# Side-chain swaps in a minibinder against a Colwellia redoxin

The target is a redoxin domain-containing protein from Colwellia.

Target sequence: MNMSAIKQVTLQLFLITLLSMSSTLALAQGEVFTKVAFEQVKSKYKGQRWLMLMWSIDCPPCMKELSLIQKLRKEKPSLTVVIVNTDADEESFSEVRKILTQFELQDLDNYYFADGEADSSRYIIDPSWYGELPRSYFVEPNATFHGKSGLIAESFLKKWFQI

Starting binder sequence: DKIKVEVEVRKGGKRRRIVFEIEDEDFEFNDEEIERLRKLAHKLAKKFKDADSVYIKFEKDGKELAFFFR

Nothing here is measured: every structure and every effect on binding is a computed prediction.

## Step 1: p.Phe67Ser and p.Phe68Tyr

Against the target, the p.Phe67Ser, p.Phe68Tyr form is predicted to perform far worse than the starting binder. Both positions lie on the binder's fourth strand. Phe67 rests against target Glu132, Ser149 and Gly150, while Phe68 meets target Asp58, Cys59 and Leu133 and shares a backbone hydrogen bond with Leu133. The variant cannot be placed reliably on the target. Lost bulk at 67 or the added hydroxyl at 68 could be responsible, and the starting binder remains the parent sequence.

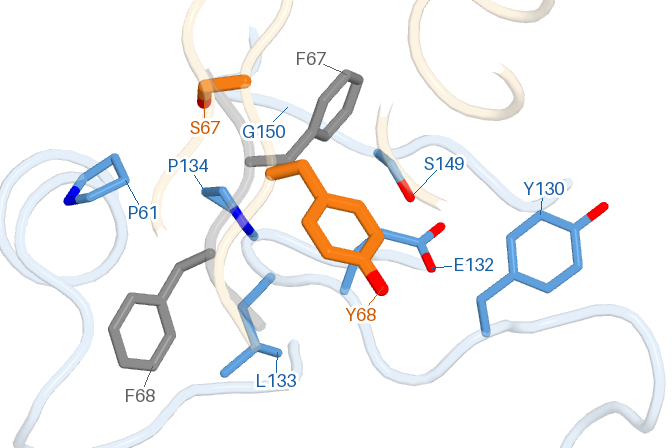
The p.Phe67Ser, p.Phe68Tyr variant laid onto the earlier pose, with old side chains gray, new ones orange, and target residues including Glu132, Leu133 and Ser149 blue. Dashes in these pictures mark polar contacts in a single prediction; the text follows the consensus of the predictions, so the two can differ.

## Step 2: p.His42Phe

For the p.His42Phe variant, predicted binding improves. Before and after the swap, this position on the binder's first helix lies against target Tyr130. With the partner unchanged, the likely explanation is that a less polar ring suits the tyrosine better. Phe42 joins the parent sequence.

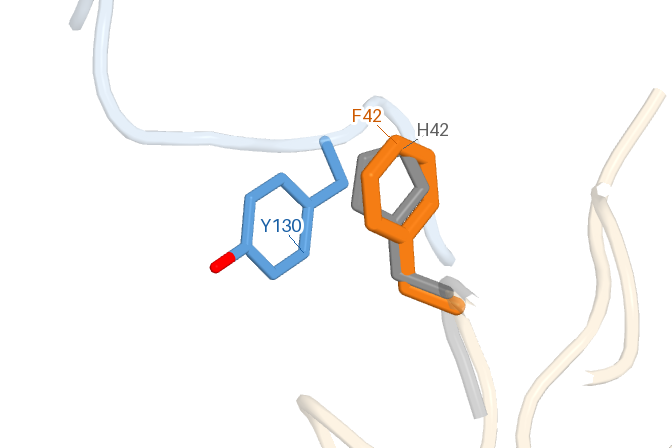
The p.His42Phe swap beside target Tyr130.

## Step 3: p.Lys39Arg and p.Phe69Met

There is reason to expect that p.Lys39Arg with p.Phe69Met makes binding weaker. On the binder's first helix, Arg39 keeps the lysine's contact with target Tyr130. On its fourth strand, Met69 keeps the contact with target Glu132 and also reaches Tyr130. A flexible chain may be a poor substitute for a rigid ring, but the contacts show no obvious loss, and neither swap can be blamed separately. Both are dropped.

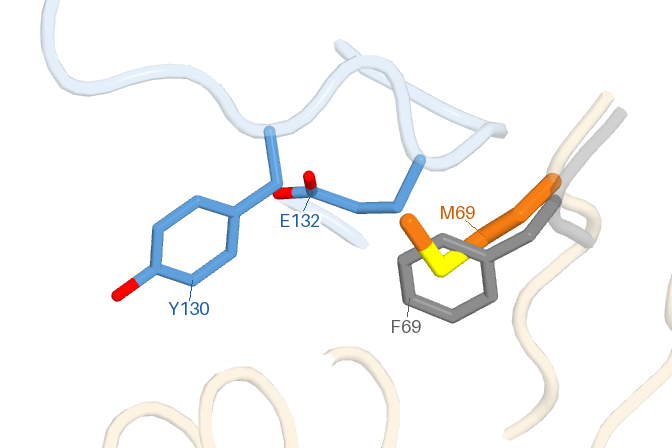
The p.Phe69Met swap with target Tyr130 and Glu132.

## Step 4: p.Arg38Glu and p.Phe69Met

The p.Arg38Glu, p.Phe69Met form is predicted to perform far worse than the parent sequence. From the binder's first helix, Arg38 leans on target Tyr130 and Glu132 and forms a salt bridge with the latter, despite the nearby positive charge of target Arg135. The variant has no dependable modelled arrangement. Glutamate would plausibly repel Glu132, though losing the Phe69 ring may contribute too.

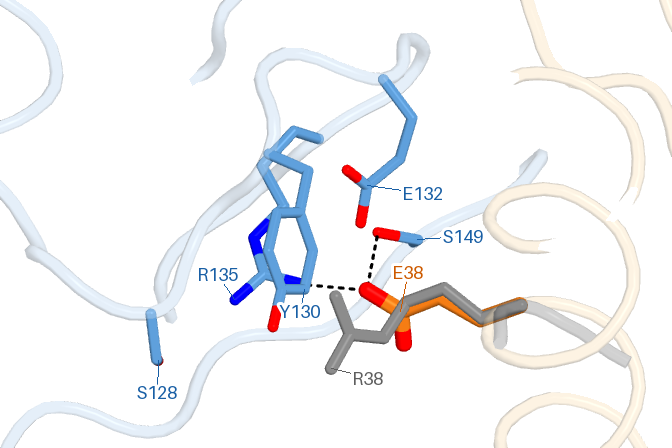
The p.Arg38Glu swap near target Tyr130, Glu132 and Arg135.

## Step 5: p.Arg38Phe

For the p.Arg38Phe variant, modelled binding deteriorates sharply, and the binder's placement becomes uncertain. A ring could in principle lie against target Tyr130, but it cannot replace the salt bridge to Glu132. This single swap shows that losing Arg38 can be damaging by itself.

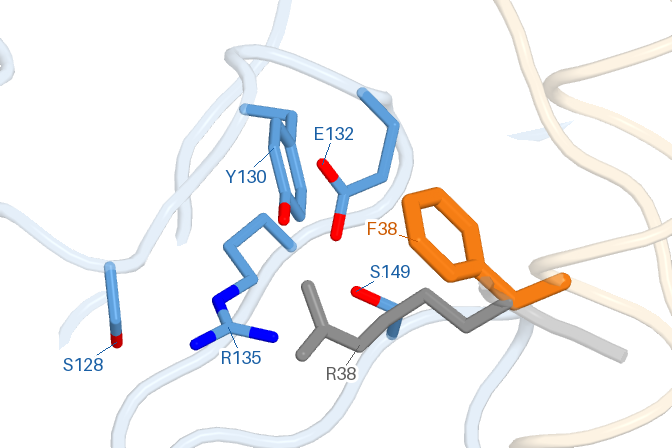
The p.Arg38Phe swap among target Ser128, Tyr130 and Glu132.

## Step 6: p.Arg38Gln

The p.Arg38Gln swap is expected to make binding much weaker, and no trustworthy complex emerges. Glutamine can still donate hydrogen bonds, but it is shorter than arginine and neutral. Polarity alone therefore seems insufficient opposite target Glu132.

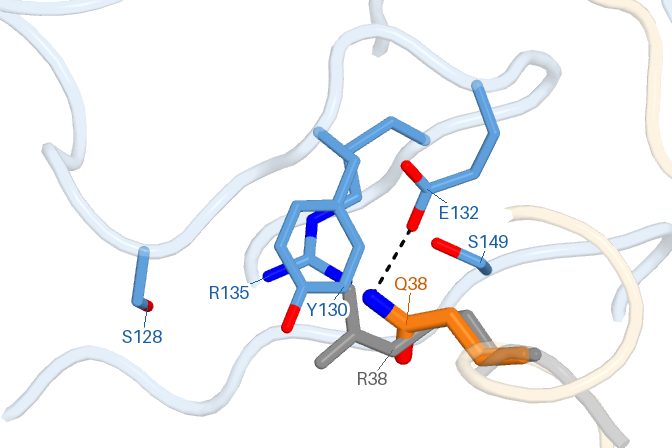
The p.Arg38Gln swap with target Tyr130, Glu132 and Arg135.

## Step 7: p.Phe68Ile

Against the target, the p.Phe68Ile form is computed to perform worse than the parent sequence. Isoleucine retains the contacts with target Cys59 and Leu133, including the backbone hydrogen bond, but no longer reaches Asp58. Binder Arg70 gains a hydrogen bond to target Ser56, apparently too little to compensate. The broad ring probably covers this patch better than a compact, branched side chain, and Phe68 stays.

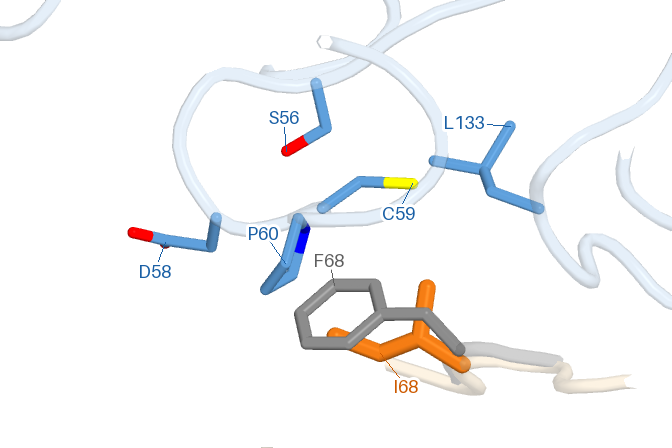
The p.Phe68Ile swap beside target Ser56, Asp58, Cys59 and Leu133.

## Step 8: p.Arg38Phe and p.Leu65His

With p.Arg38Phe and p.Leu65His together, predicted binding deteriorates greatly, leaving no clear docking position. In the parent sequence, Leu65 on the fourth strand only grazes target Ser149 and Gly150. Since p.Arg38Phe already causes a large loss alone, all we learn about histidine at 65 is that it offers no rescue.

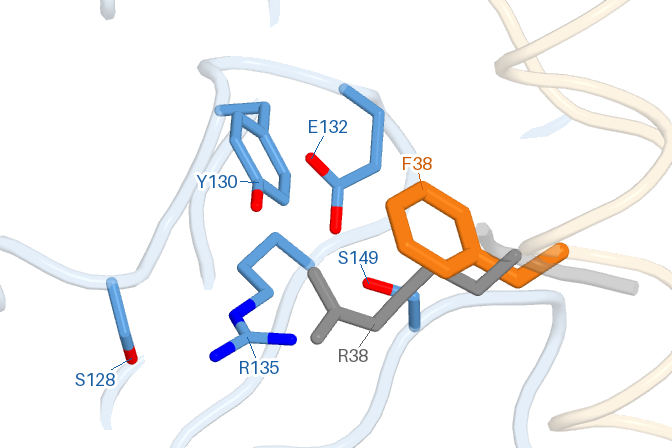
The p.Arg38Phe swap of this pair near target Tyr130, Glu132 and Ser149.

## Step 9: p.Phe69Val

There is reason to expect that p.Phe69Val makes binding far weaker. Binder Phe69 lies against target Glu132, whereas the valine variant cannot be positioned with confidence. Valine generally suits a strand, so the more likely problem is its small size. The ring may be needed to fill the space beside the glutamate.

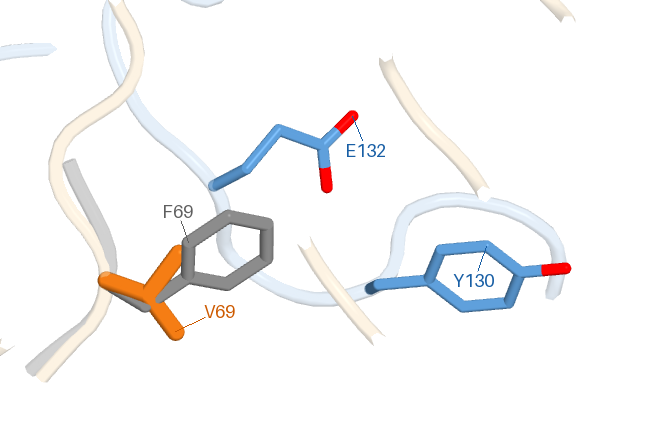
The p.Phe69Val swap with target Tyr130 and Glu132.

## Step 10: p.Arg38Trp

The p.Arg38Trp form is predicted to perform far worse than the parent sequence, with its placement unresolved. Tryptophan offers plenty of surface for target Tyr130 but no charge for Glu132. Acidic, neutral polar and aromatic replacements all fare badly, which suggests that binder position 38 needs arginine's combination of reach and positive charge.

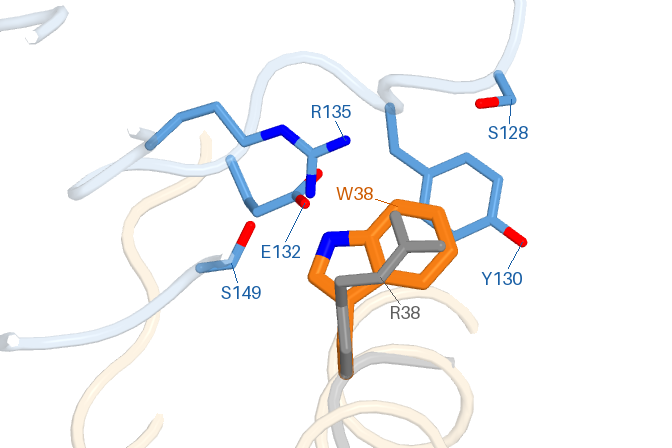
The p.Arg38Trp variant laid onto the earlier pose, near target Tyr130, Glu132 and Arg135.

## Step 11: p.Asp31Leu and p.Ala66Asn

For the p.Asp31Leu, p.Ala66Asn variant, computed binding deteriorates severely. Asp31, on the binder's first helix, forms a salt bridge with target Lys148, while leucine finds no lasting partner. On the fourth strand, Asn66 merely brushes target Leu133, Pro134 and Gly150, as alanine does. The lost salt bridge is the visible suspect, although asparagine may carry its own cost. The parent sequence still differs from the start only by Phe42.

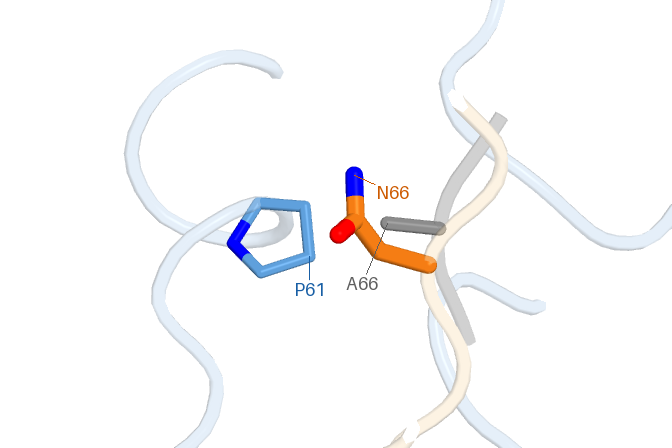
The p.Ala66Asn swap beside target Pro61.

## Step 12: p.Phe67Leu

The p.Phe67Leu swap is expected to make binding stronger. Both side chains sit against target Glu132 and Ser149, so the contacts do not explain the gain. Leucine may fit more comfortably while keeping the nonpolar bulk that serine lacks in step 1. Leu67 is carried forward.

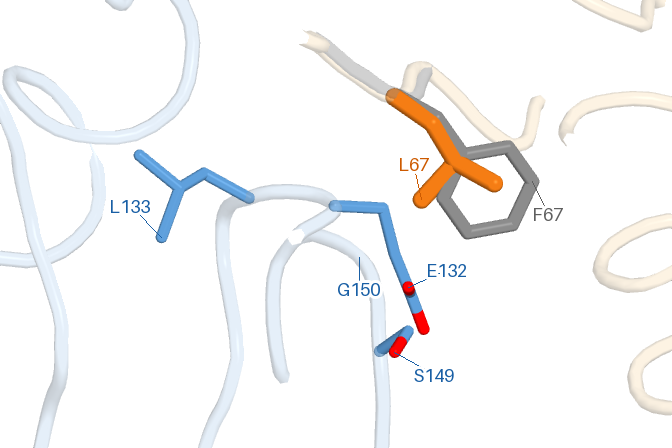
The p.Phe67Leu swap with target Glu132, Leu133, Ser149 and Gly150.

## Step 13: p.Phe42Tyr and p.Ala66Glu

Against the target, the p.Phe42Tyr, p.Ala66Glu form is predicted to perform better than the parent sequence. Binder Tyr42 preserves the ring contact with target Tyr130. Ala66 now rests on target Pro61, and Glu66 keeps that contact while adding a salt bridge to target Lys64. The new charge pair is an attractive explanation, but its effect cannot be separated from the tyrosine's. Both swaps enter the parent sequence.

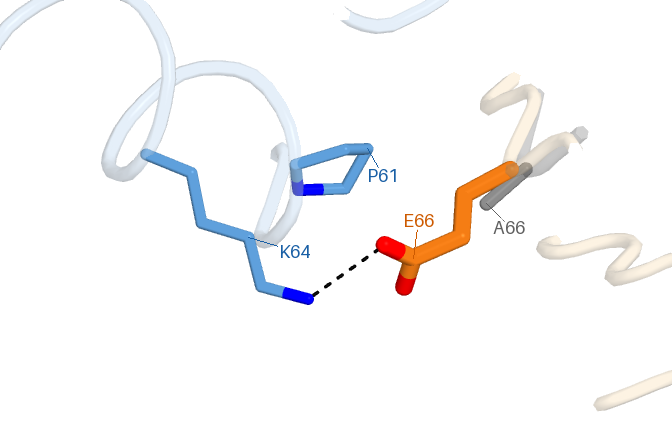
The p.Ala66Glu swap with target Pro61 and Lys64.

## Step 14: p.Tyr42Val and p.Phe68Ile

With p.Tyr42Val and p.Phe68Ile, modelled binding deteriorates steeply, and the complex is too uncertain to interpret. The binder loses the ring facing target Tyr130 and the ring covering target Asp58, Cys59, Pro60 and Leu133. The loss exceeds that from p.Phe68Ile alone, hinting that valine adds to the damage, although the parent sequence has changed since step 7.

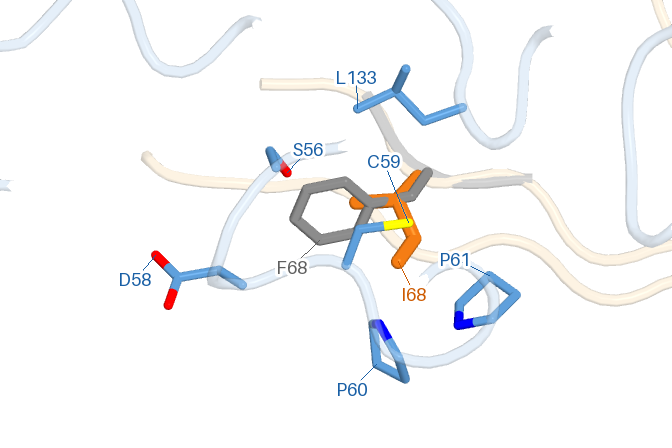
The p.Phe68Ile swap, with the variant laid onto the earlier pose, near target Asp58, Cys59, Pro60 and Leu133.

## Step 15: p.Asp31Pro and p.Glu64Arg

There is reason to expect that p.Asp31Pro with p.Glu64Arg makes binding weaker. Proline gives up the salt bridge to target Lys148 and makes no consistent contact. Binder Glu64, on the fourth strand, only skims target Lys64, and arginine puts a like charge beside that lysine. Either electrostatic change could hurt, and a new contact between binder Arg38 and target Ser149 does not make up the difference.

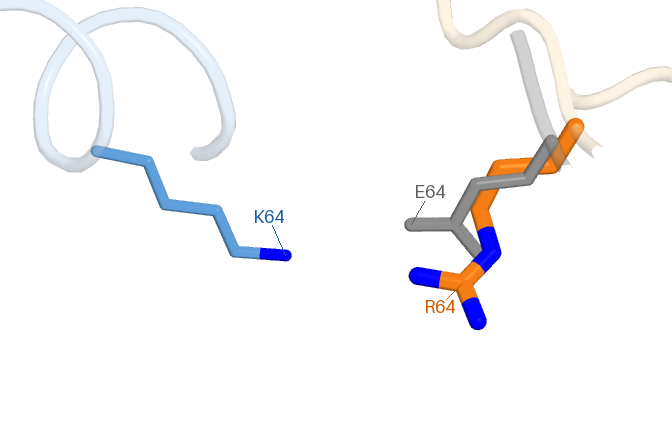
The binder's p.Glu64Arg swap beside target Lys64.

## Step 16: p.Arg38Phe and p.Glu66Thr

The p.Arg38Phe, p.Glu66Thr form is predicted to perform far worse than the parent sequence and has no reliable placement. The swaps remove the binder charges that pair with target Glu132 and Lys64. Because p.Arg38Phe is so costly alone, threonine's share is unknown.

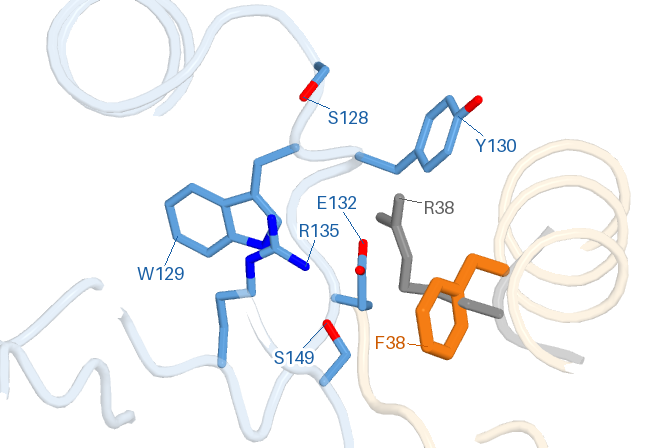
The p.Arg38Phe swap among target Trp129, Tyr130, Glu132 and Arg135.

## The resulting design

The best design carries p.His42Tyr (by way of phenylalanine), p.Ala66Glu and p.Phe67Leu, and is predicted to bind far better than the starting binder, with a confidently modelled interface.

Final binder sequence: DKIKVEVEVRKGGKRRRIVFEIEDEDFEFNDEEIERLRKLAYKLAKKFKDADSVYIKFEKDGKELELFFR

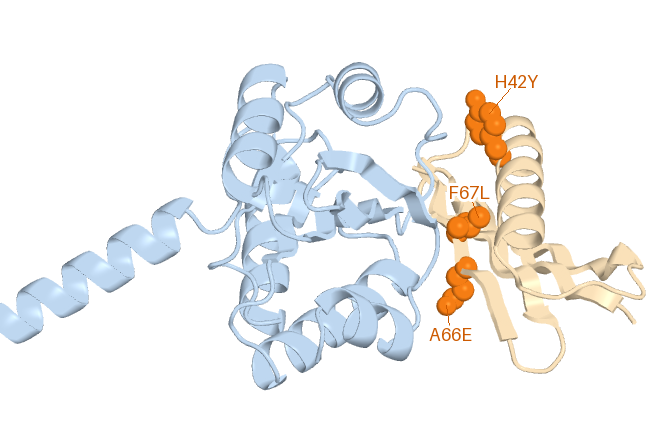
The whole final complex, with the target pale blue, the binder pale orange, and side chains that differ from the start as orange spheres.

## What this target wants from a binder

On the binder's first helix, the predictions favor arginine at 38 for target Glu132 and a phenylalanine or tyrosine ring at 42 for target Tyr130, which Lys39 also contacts. On the fourth strand, they favor leucine at 67 against target Ser149 and phenylalanines at 68 and 69, with the backbone of 68 hydrogen-bonded to target Leu133.

Complementary charges complete the modelled interface: binder Asp31 pairs with target Lys148, binder Glu66 with target Lys64, and binder Arg70 with target Asp58 and Asp87. The evidence here is less direct, since 31 and 66 change only alongside other positions and 70 is never varied.

The predictions argue most strongly against replacing Arg38 or putting valine at 69. They also disfavor isoleucine at 68 and, more tentatively, small side chains at 42 or 67, an uncharged residue at 31, and a positive charge beside target Lys64.